Scientist: The target is the molybdopterin synthase sulfur carrier subunit from Pirellulaceae, or one domain of it: MTSTAPLRILLFAGVRDAAGCDVANVAVDHPVTAAKVIESVAAQIPAAAPLIGVSRLAVDGRYVGPDHVIRHADVELALIPPVSGG

The starting nanobody, numbered sequentially, is: EVQLVESGGGLVQPGGSLRLSCAASGFQVRLAVLAWFRQAPGKEREGVSGIIAIEGSTYYADSVKGRFTISSDNAKNTVYLQMNSLRPEDTAVYYCARLKLTSSGTLSVSDVKYWGKGTLVTVSS

This is the structural model for those sequences.
């Protein structure tokens, strides 16, 4: 039996619009880097991949860098595209 | 660790105003869903107002709409509740809360991940 729970990544703003959905579920082995998570989401949703590639991952309410390690599925994950406003 | 610290409560006459503050630590307000709840004596906690900073959306219970305004200051990592035209029925302990990112503005207690300590607001002659 697999022991890997999928990560749920919430998609906001332009990413949500381009993807046509507000959640991506990716199967990854833990621990996993933020970069790998973003890569997995982009692979799953090719229509939104260019925007996903320039988006930032937020983990439990904080932006993280690409080397940030996610150790378990019980975290809030969000992909937030760059916003040029104002 | 996540902390939410409310302040600004007090005694005010009907028709008066108060501004509540919620200082957050352990996360960035601009990446979260924050809300104010209140609990009057003998009543269940109820949602008052919420803010989804990522999307720039705000929500209000019908009983406070037009009188209360929620806002945030990302530089201070703080959420505010401006309460105008206060009535005796607004008397309650007001709680700042961080909600699940999946919250859709229903202001449900079941969506709360973290509660603040509360600040008492008393509206009385």
């Amino acid at each position: 039996m697999t022991s890997t729970a999928p990560l749920r990544i919430l998609l906001f703003a332009g990413v949500r619009d381009a993807a046509g959905c507000d959640v991506a579920n990716v199967a990854v082995d833990h621990p996993v880097t933020a970069a790998k998570v973003i890569e997995s989401v982009a692979a799953q949703i090719p229509a939104a991949a260019p925007l996903i590639g320039v988006s930032r991952l937020a983990v439990d309410g904080r932006y993280v860098g690409p080397d940030h390690v996610i150790r378990h599925a019980d975290v809030e994950l969000a992909l937030i595209p760059p916003v040029s406003g104002g | 660790e996540v902390q939410l610290v409310e302040s600004g409560g007090g005694l005010v006459q009907p028709g008066g105003s108060l501004r509540l503050s919620c200082a957050a630590s352990g996360f960035q307000v601009r990446l979260a869903v924050l809300a104010w709840f209140r609990q009057a004596p003998g009543k269940e906690r109820e949602g008052v107002s919420g803010i989804i900073a990522i999307e720039g959306s705000t929500y209000y219970a019908d009983s406070v709409k037009g009188r209360f305004t929620i806002s945030s200051d990302n530089a201070k990592n703080t959420v505010y509740l401006q309460m105008n035209s206060l009535r005796p029925e607004d008397t309650a302990v007001y709680y700042c809360a961080r909600l699940k990112l999946t919250s859709s503005g229903t202001l449900s207690v079941s969506d709360v991940k973290y509660w603040g300590k509360g600040t008492l607001v008393t509206v009385s002659s």

Colleague: All structures and outcomes here are computed predictions, with nothing measured in a lab.

Scientist: What does F27W+Q28E+S103N do to the binder? Phe27 rests on target Gly61, Gln28 shares a backbone hydrogen bond with it, and Ser103 has no lasting contact.

Colleague: It gives a predicted gain and becomes the running best. Both Gly61 contacts persist and Asn103 meets target Asp22, while binder Thr102 leaves target Leu10. The new contact may help, but no edit is isolated.

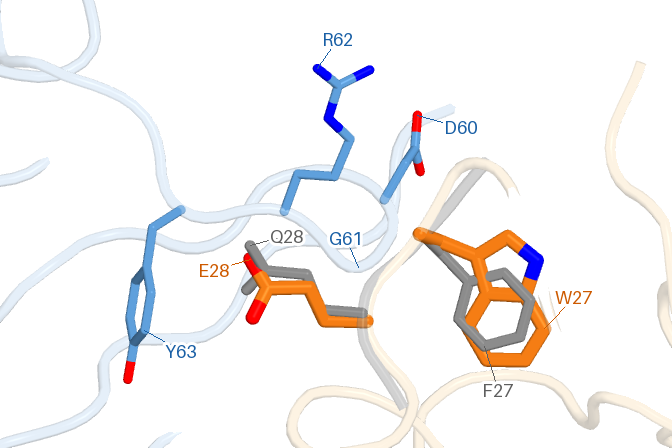
F27W+Q28E near target Gly61 and Arg62, with old side chains gray, new ones orange and target residues blue. Each close-up shows one of several predicted models, with close polar atoms joined by dashes; a bond that most other predictions lack is treated as absent in the text.

Scientist: And K113S? Lys113 lies against target Glu76 and forms a salt bridge with it.

Colleague: A large predicted loss follows, with no reliable binding pose. Serine is short and uncharged, so the missing charge pair is the likely cause.

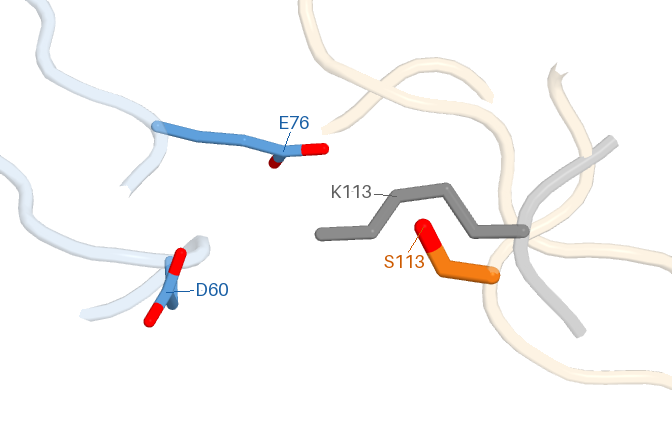
K113S beside target Asp60 and Glu76.

Scientist: What about R98V+N103I+K113R? Arg98 and Lys113 pair with target Glu76, Arg98 also bonds to target Asp60's backbone, and Asn103 touches target Asp22.

Colleague: The predicted loss is large, and the binder cannot be placed confidently. Arginine preserves the charge at 113, so I suspect the charge removed at 98, though any of the edits could contribute.

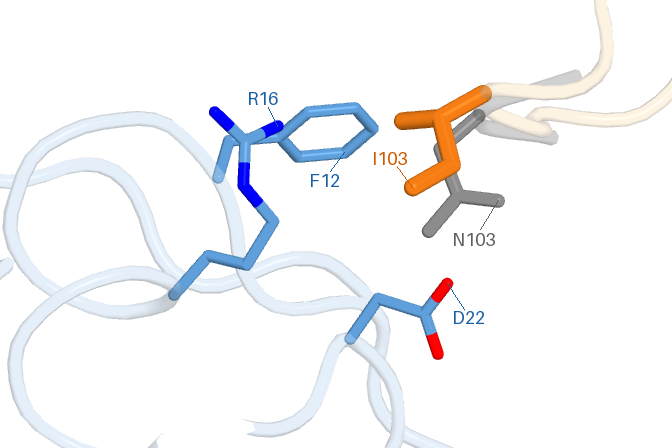
N103I near target Phe12, Arg16 and Asp22.

Scientist: Take W27E+E55F+K100F. Trp27 contacts target Gly61, Glu55 meets target Phe12 and pairs with target Arg16, and Lys100 grazes target Glu76.

Colleague: That variant suffers a large predicted loss. Its contacts are uncertain, but phenylalanine cannot keep the salt bridge, and Glu27 may put an unwelcome negative charge near target Asp60.

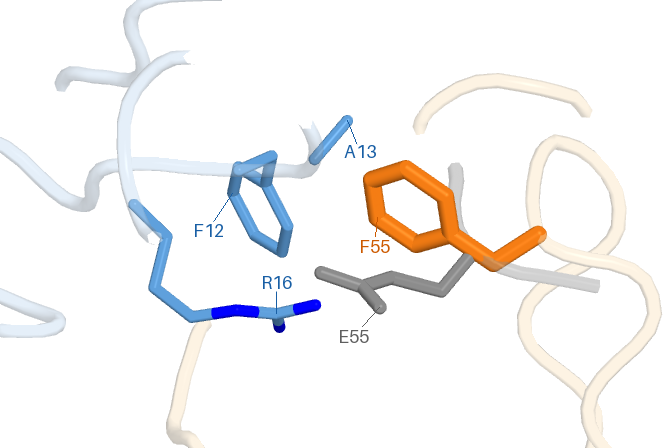
E55F beside target Phe12, Ala13 and Arg16.

Scientist: How does L31I+R98W+L99V fare? Leu31 sits against target Gly61, Arg62 and Tyr63. Arg98 engages target Asp60 and Glu76, and Leu99 brushes the latter.

Colleague: It shows a large predicted loss, without a dependable pose. Tryptophan cannot replace arginine's charge, and isoleucine, branching closer to the backbone, may fit the target loop less well.

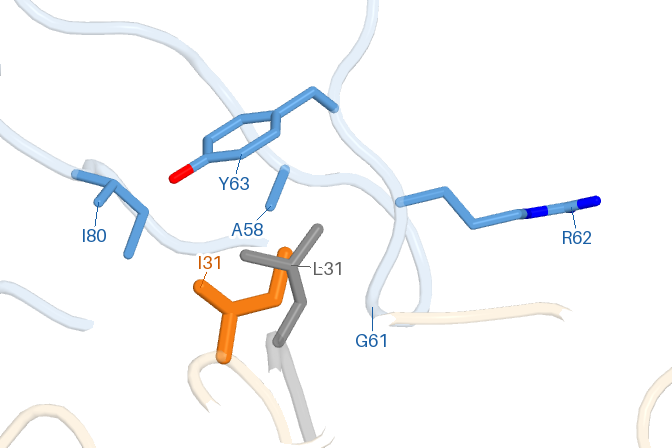
L31I near target Gly61, Arg62 and Tyr63.

Scientist: What of G26A+R30S+L101S? Gly26 and Arg30 skim target Arg62 and Tyr63, respectively. Leu101 nestles against target Leu10, Phe12 and Glu76, its backbone bonding to that glutamate.

Colleague: The prediction is essentially unchanged, so the running best stays. Ser101 only grazes the target, and binder residues 55, 103 and 113 each lose a packing contact. However, Ala26's backbone bonds to target Arg62, and binder Ile52, Ile54 and Glu55 pick up target Phe12, Val83 and Ala13, respectively, which may compensate.

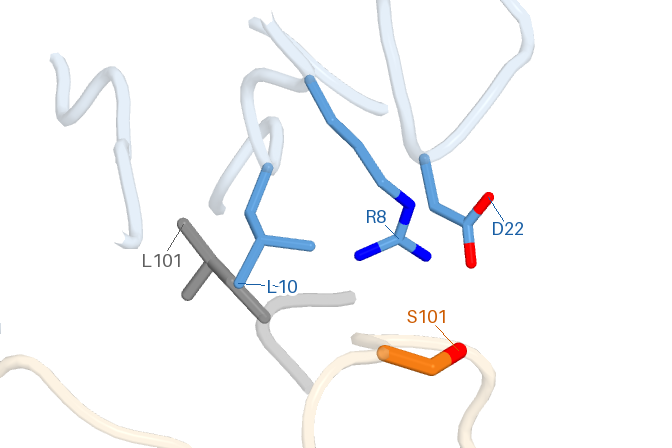
L101S near target Arg8, Leu10 and Asp22, with the old binder laid onto the new pose.

Scientist: And G26A+L31F+R98L? Gly26 brushes target Arg62, Leu31 covers the loop around it, and Arg98 links to target Asp60 and Glu76.

Colleague: Here there is a large predicted loss, and no trustworthy pose. Leucine removes a charge partner for Glu76, while phenylalanine may crowd the loop.

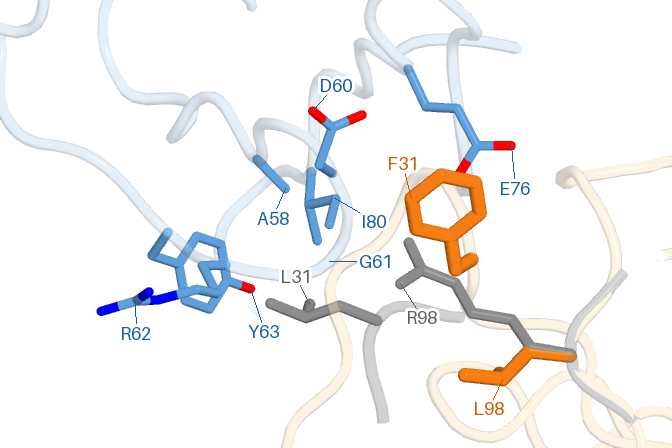
L31F+R98L near target Asp60, Tyr63 and Glu76, with the variant laid onto the earlier pose.

Scientist: Consider G26K+L31G+K100S. Gly26 and Lys100 lightly touch target Arg62 and Glu76, respectively, and Leu31 lies across target residues 61 to 63.

Colleague: A large predicted loss results, leaving the placement unresolved. Glycine has no side chain to cover that loop, a plausible cause, though the other edits may matter too.

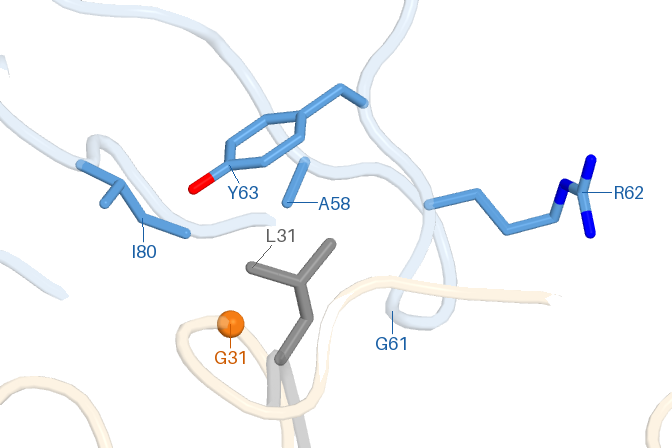
L31G near target Gly61, Arg62 and Tyr63.

Scientist: What happens with G26M+W27L+R30K? Trp27 leans on target Gly61, while Gly26 and Arg30 just reach target Arg62 and Tyr63.

Colleague: It comes out as a predicted loss. The replacements keep similar contacts, but binder Asn103 leaves target Asp22. An aromatic ring at 27 may cover the exposed backbone at Gly61 better than leucine does.

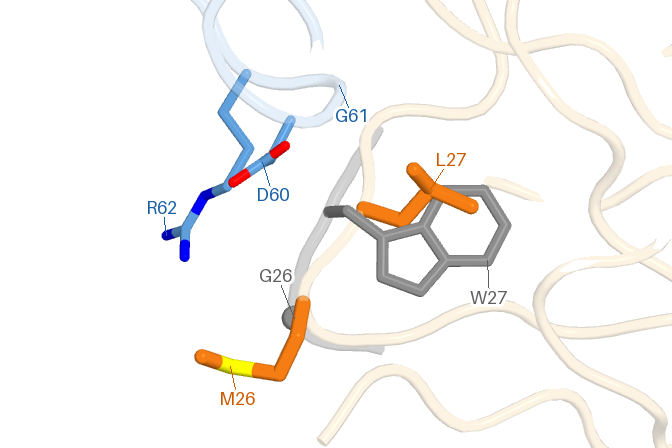
G26M+W27L beside target Asp60, Gly61 and Arg62.

Scientist: And K100Y alone? Lys100 has only a glancing contact with target Glu76.

Colleague: Neither gain nor loss is predicted, and the edit is not kept. Tyr100 grazes the same residue, binder Asn103 bonds to target Leu11's backbone, and binder Lys113 loses its packing against Glu76. The charge at 100 seems dispensable.

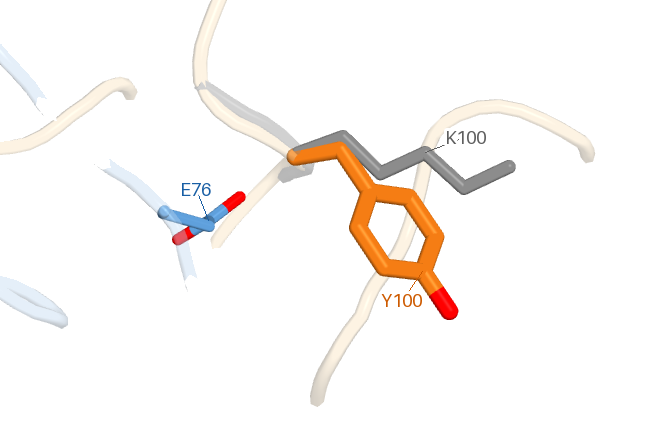
K100Y beside target Glu76.

Scientist: How about W27F+R30G+T102S? Trp27 rests on target Gly61, Arg30 skims target Tyr63, and Thr102 brushes target Leu10 and Phe12.

Colleague: A predicted gain makes this the running best. The restored Phe27 still covers Gly61, Gly30 has no stable contact, and Ser102 keeps the light touches. These contacts do not explain the gain, but tryptophan appears unnecessary.

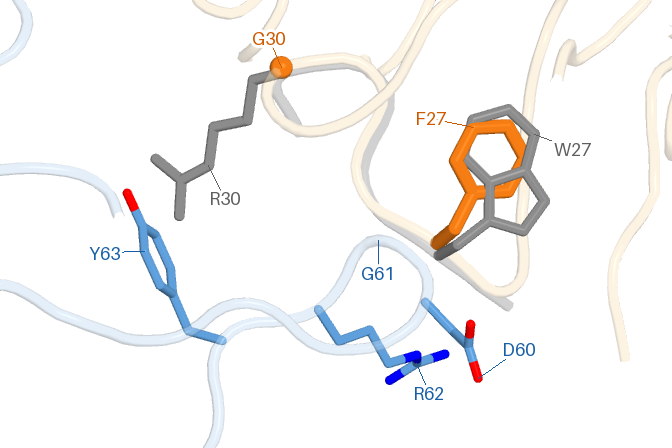
W27F+R30G near target Gly61, Arg62 and Tyr63.

Scientist: What does L34M+I52L+S57K do? Ile52 grazes target Phe12, while Leu34 and Ser57 have no consistent target contact.

Colleague: It brings a predicted gain, and all three edits carry forward. Met34 stays out of steady contact, Leu52 still grazes Phe12, and Lys57 approaches target Arg16. Like charges normally repel, so the contacts offer no clear reason.

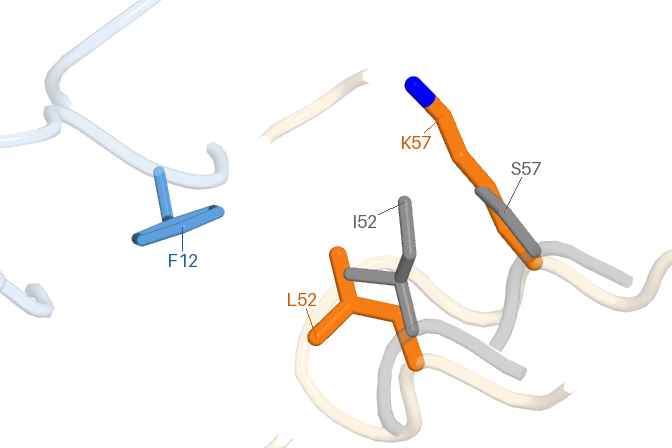
I52L+S57K with target Phe12.

Scientist: Then L52I+I54L+L101V? Leu52 skims target Phe12, and Ile54 presses on target Phe12 and Ile80. Leu101 contacts target Leu10, Phe12 and Glu76.

Colleague: The variant takes a large predicted loss, with no convincing pose. Ile52 was tolerated earlier, which points toward 54 or 101. Both remain hydrophobic, so shape may matter around Phe12.

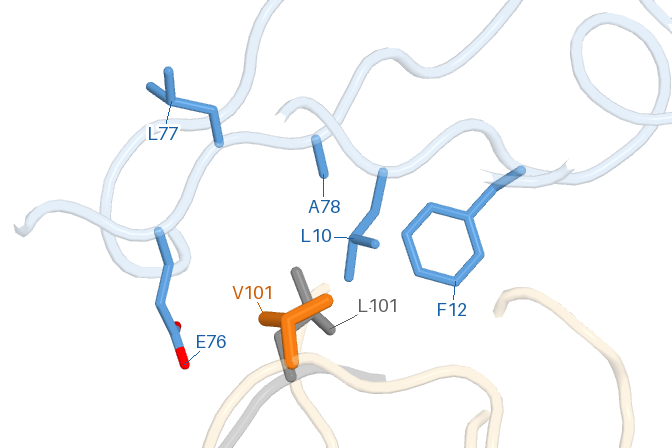
L101V near target Leu10, Phe12 and Glu76.

Scientist: And G26Y+I54Y+L101N? Gly26's backbone now bonds to target Arg62, while Ile54 and Leu101 both lie against target Phe12 and nearby residues.

Colleague: The prediction is a large loss, with the arrangement uncertain. The tyrosines may be too bulky. Since serine was tolerated at 101 in another combination, I cannot simply blame polarity there.

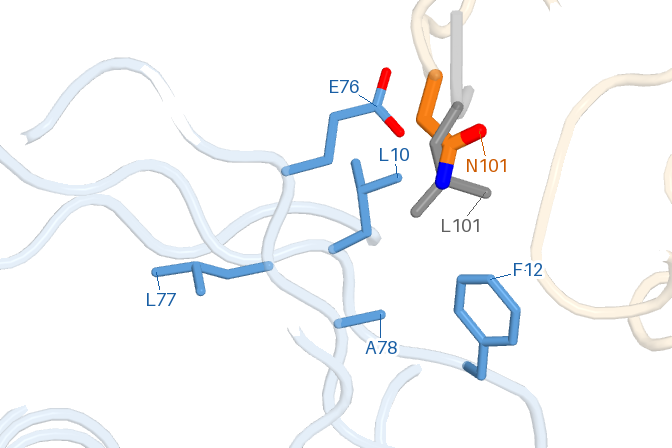
L101N near target Leu10, Phe12 and Glu76.

Scientist: What about E28Y+L52F+E55G? Glu28 bonds backbone to backbone with target Gly61, and Leu52 brushes target Phe12. Glu55 engages the target's Phe12, Ala13 backbone and Arg16.

Colleague: That is a large predicted loss, and no pose is secure. Glycine cannot supply glutamate's salt bridge or side-chain hydrogen bond, although the added rings could also interfere.

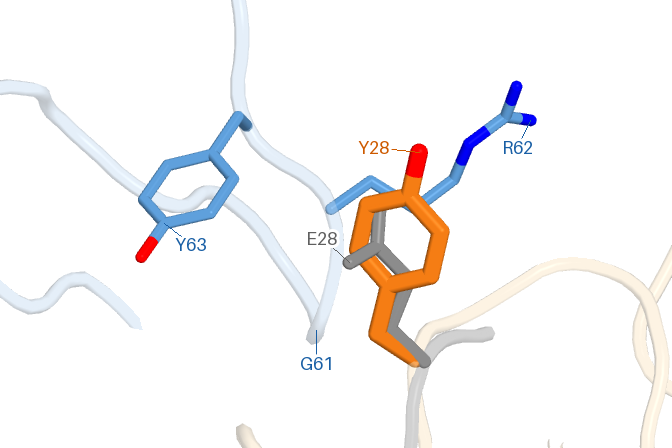
E28Y beside target Gly61, Arg62 and Tyr63.

Scientist: How does L101V+N103F+K113H compare? Leu101 touches target Leu10, Phe12 and Glu76. Asn103 now meets that phenylalanine, and Lys113 pairs with the glutamate.

Colleague: Its predicted loss is large, and new contacts cannot be assigned. Histidine is shorter than lysine and mostly neutral, so it probably weakens the salt bridge, consistent with K113S.

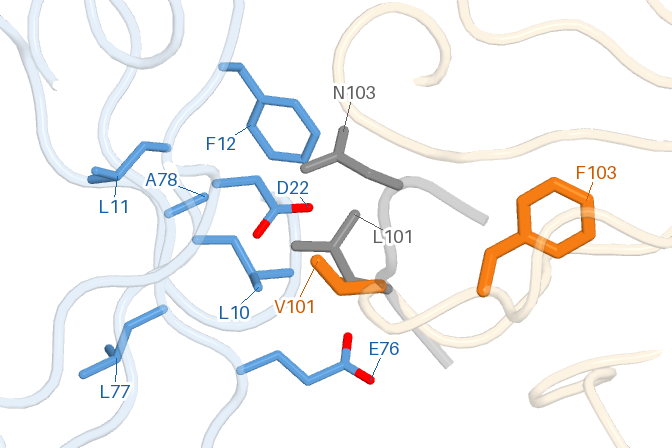
L101V+N103F near target Leu10, Phe12, Asp22 and Glu76.

Scientist: And L52D+R98N+L101W? Leu52 grazes target Phe12, Arg98 pairs with target Glu76, and Leu101 contacts both, plus target Leu10.

Colleague: Together they produce a large predicted loss, without a credible pose. The lost charge pair, an acid beside Phe12 and tryptophan's bulk could each contribute.

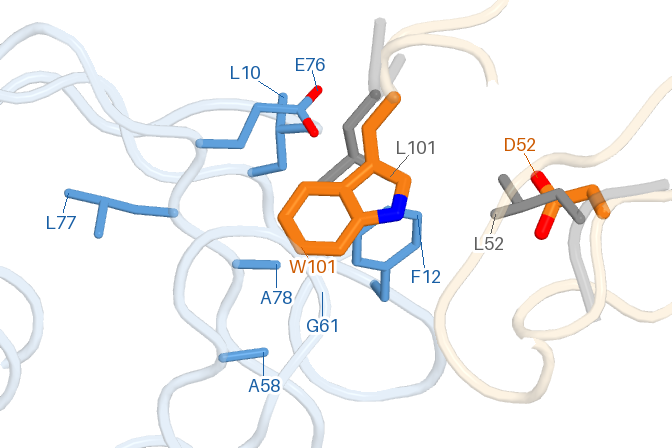
L52D+L101W near target Leu10, Phe12 and Glu76.

Scientist: What does G105P do? Gly105, in the binder's CDR3 loop, makes no lasting target contact.

Colleague: It yields a predicted gain and is kept. Pro105 has no steady contact either, but binder Asn103 gains a hydrogen bond to target Leu11's backbone. Proline restricts backbone motion and may hold the loop in a suitable shape.

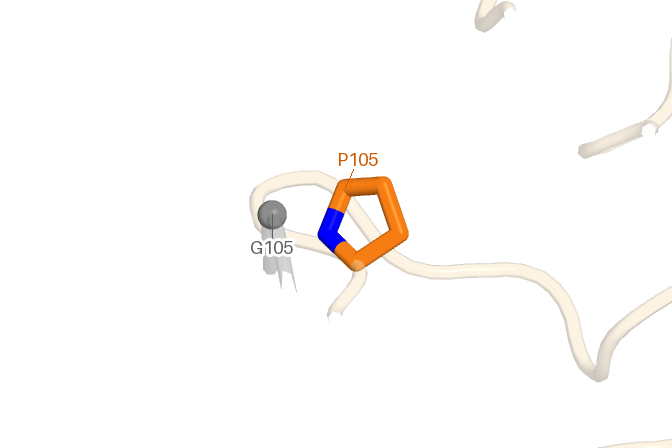
G105P, with no target residue close enough to draw.

Scientist: Which design is best overall?

Colleague: The one carrying Q28E+R30G+L34M+I52L+S57K+T102S+S103N+G105P, a large predicted gain over the start with a confidently modelled interface: EVQLVESGGGLVQPGGSLRLSCAASGFEVGLAVMAWFRQAPGKEREGVSGILAIEGKTYYADSVKGRFTISSDNAKNTVYLQMNSLRPEDTAVYYCARLKLSNSPTLSVSDVKYWGKGTLVTVSS

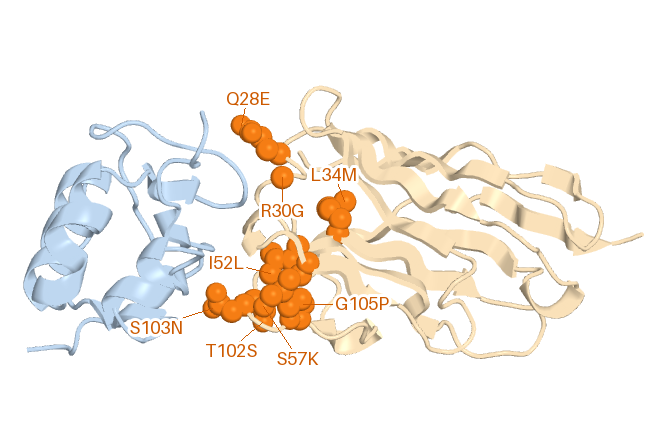
The final complex, with the target pale blue, the binder pale orange and side chains that differ from the start as orange spheres.

Scientist: So what does this target want from a binder?

Colleague: The predictions favor long, positive side chains at binder positions 98 and 113, facing target Glu76, with the cleanest evidence for Lys113. They also favor an acid, binder Glu55, opposite target Arg16.

Around target Phe12, they favor medium-sized hydrophobic residues: binder Leu52, Ile54 and Leu101, although serine at 101 is tolerated in one variant with shifted contacts. Binder Asn103 adds a polar link to target Leu11, perhaps supported by proline at 105. Along the target's Gly61 to Tyr63 loop, they favor an aromatic ring at binder position 27, leucine at 31 and backbone hydrogen bonds from 26 and 28.

They disfavor removing the salt bridges, replacing Leu31, or reshaping several side chains around Phe12 at once. Most of those warnings rest on combined edits, so each position's share remains uncertain.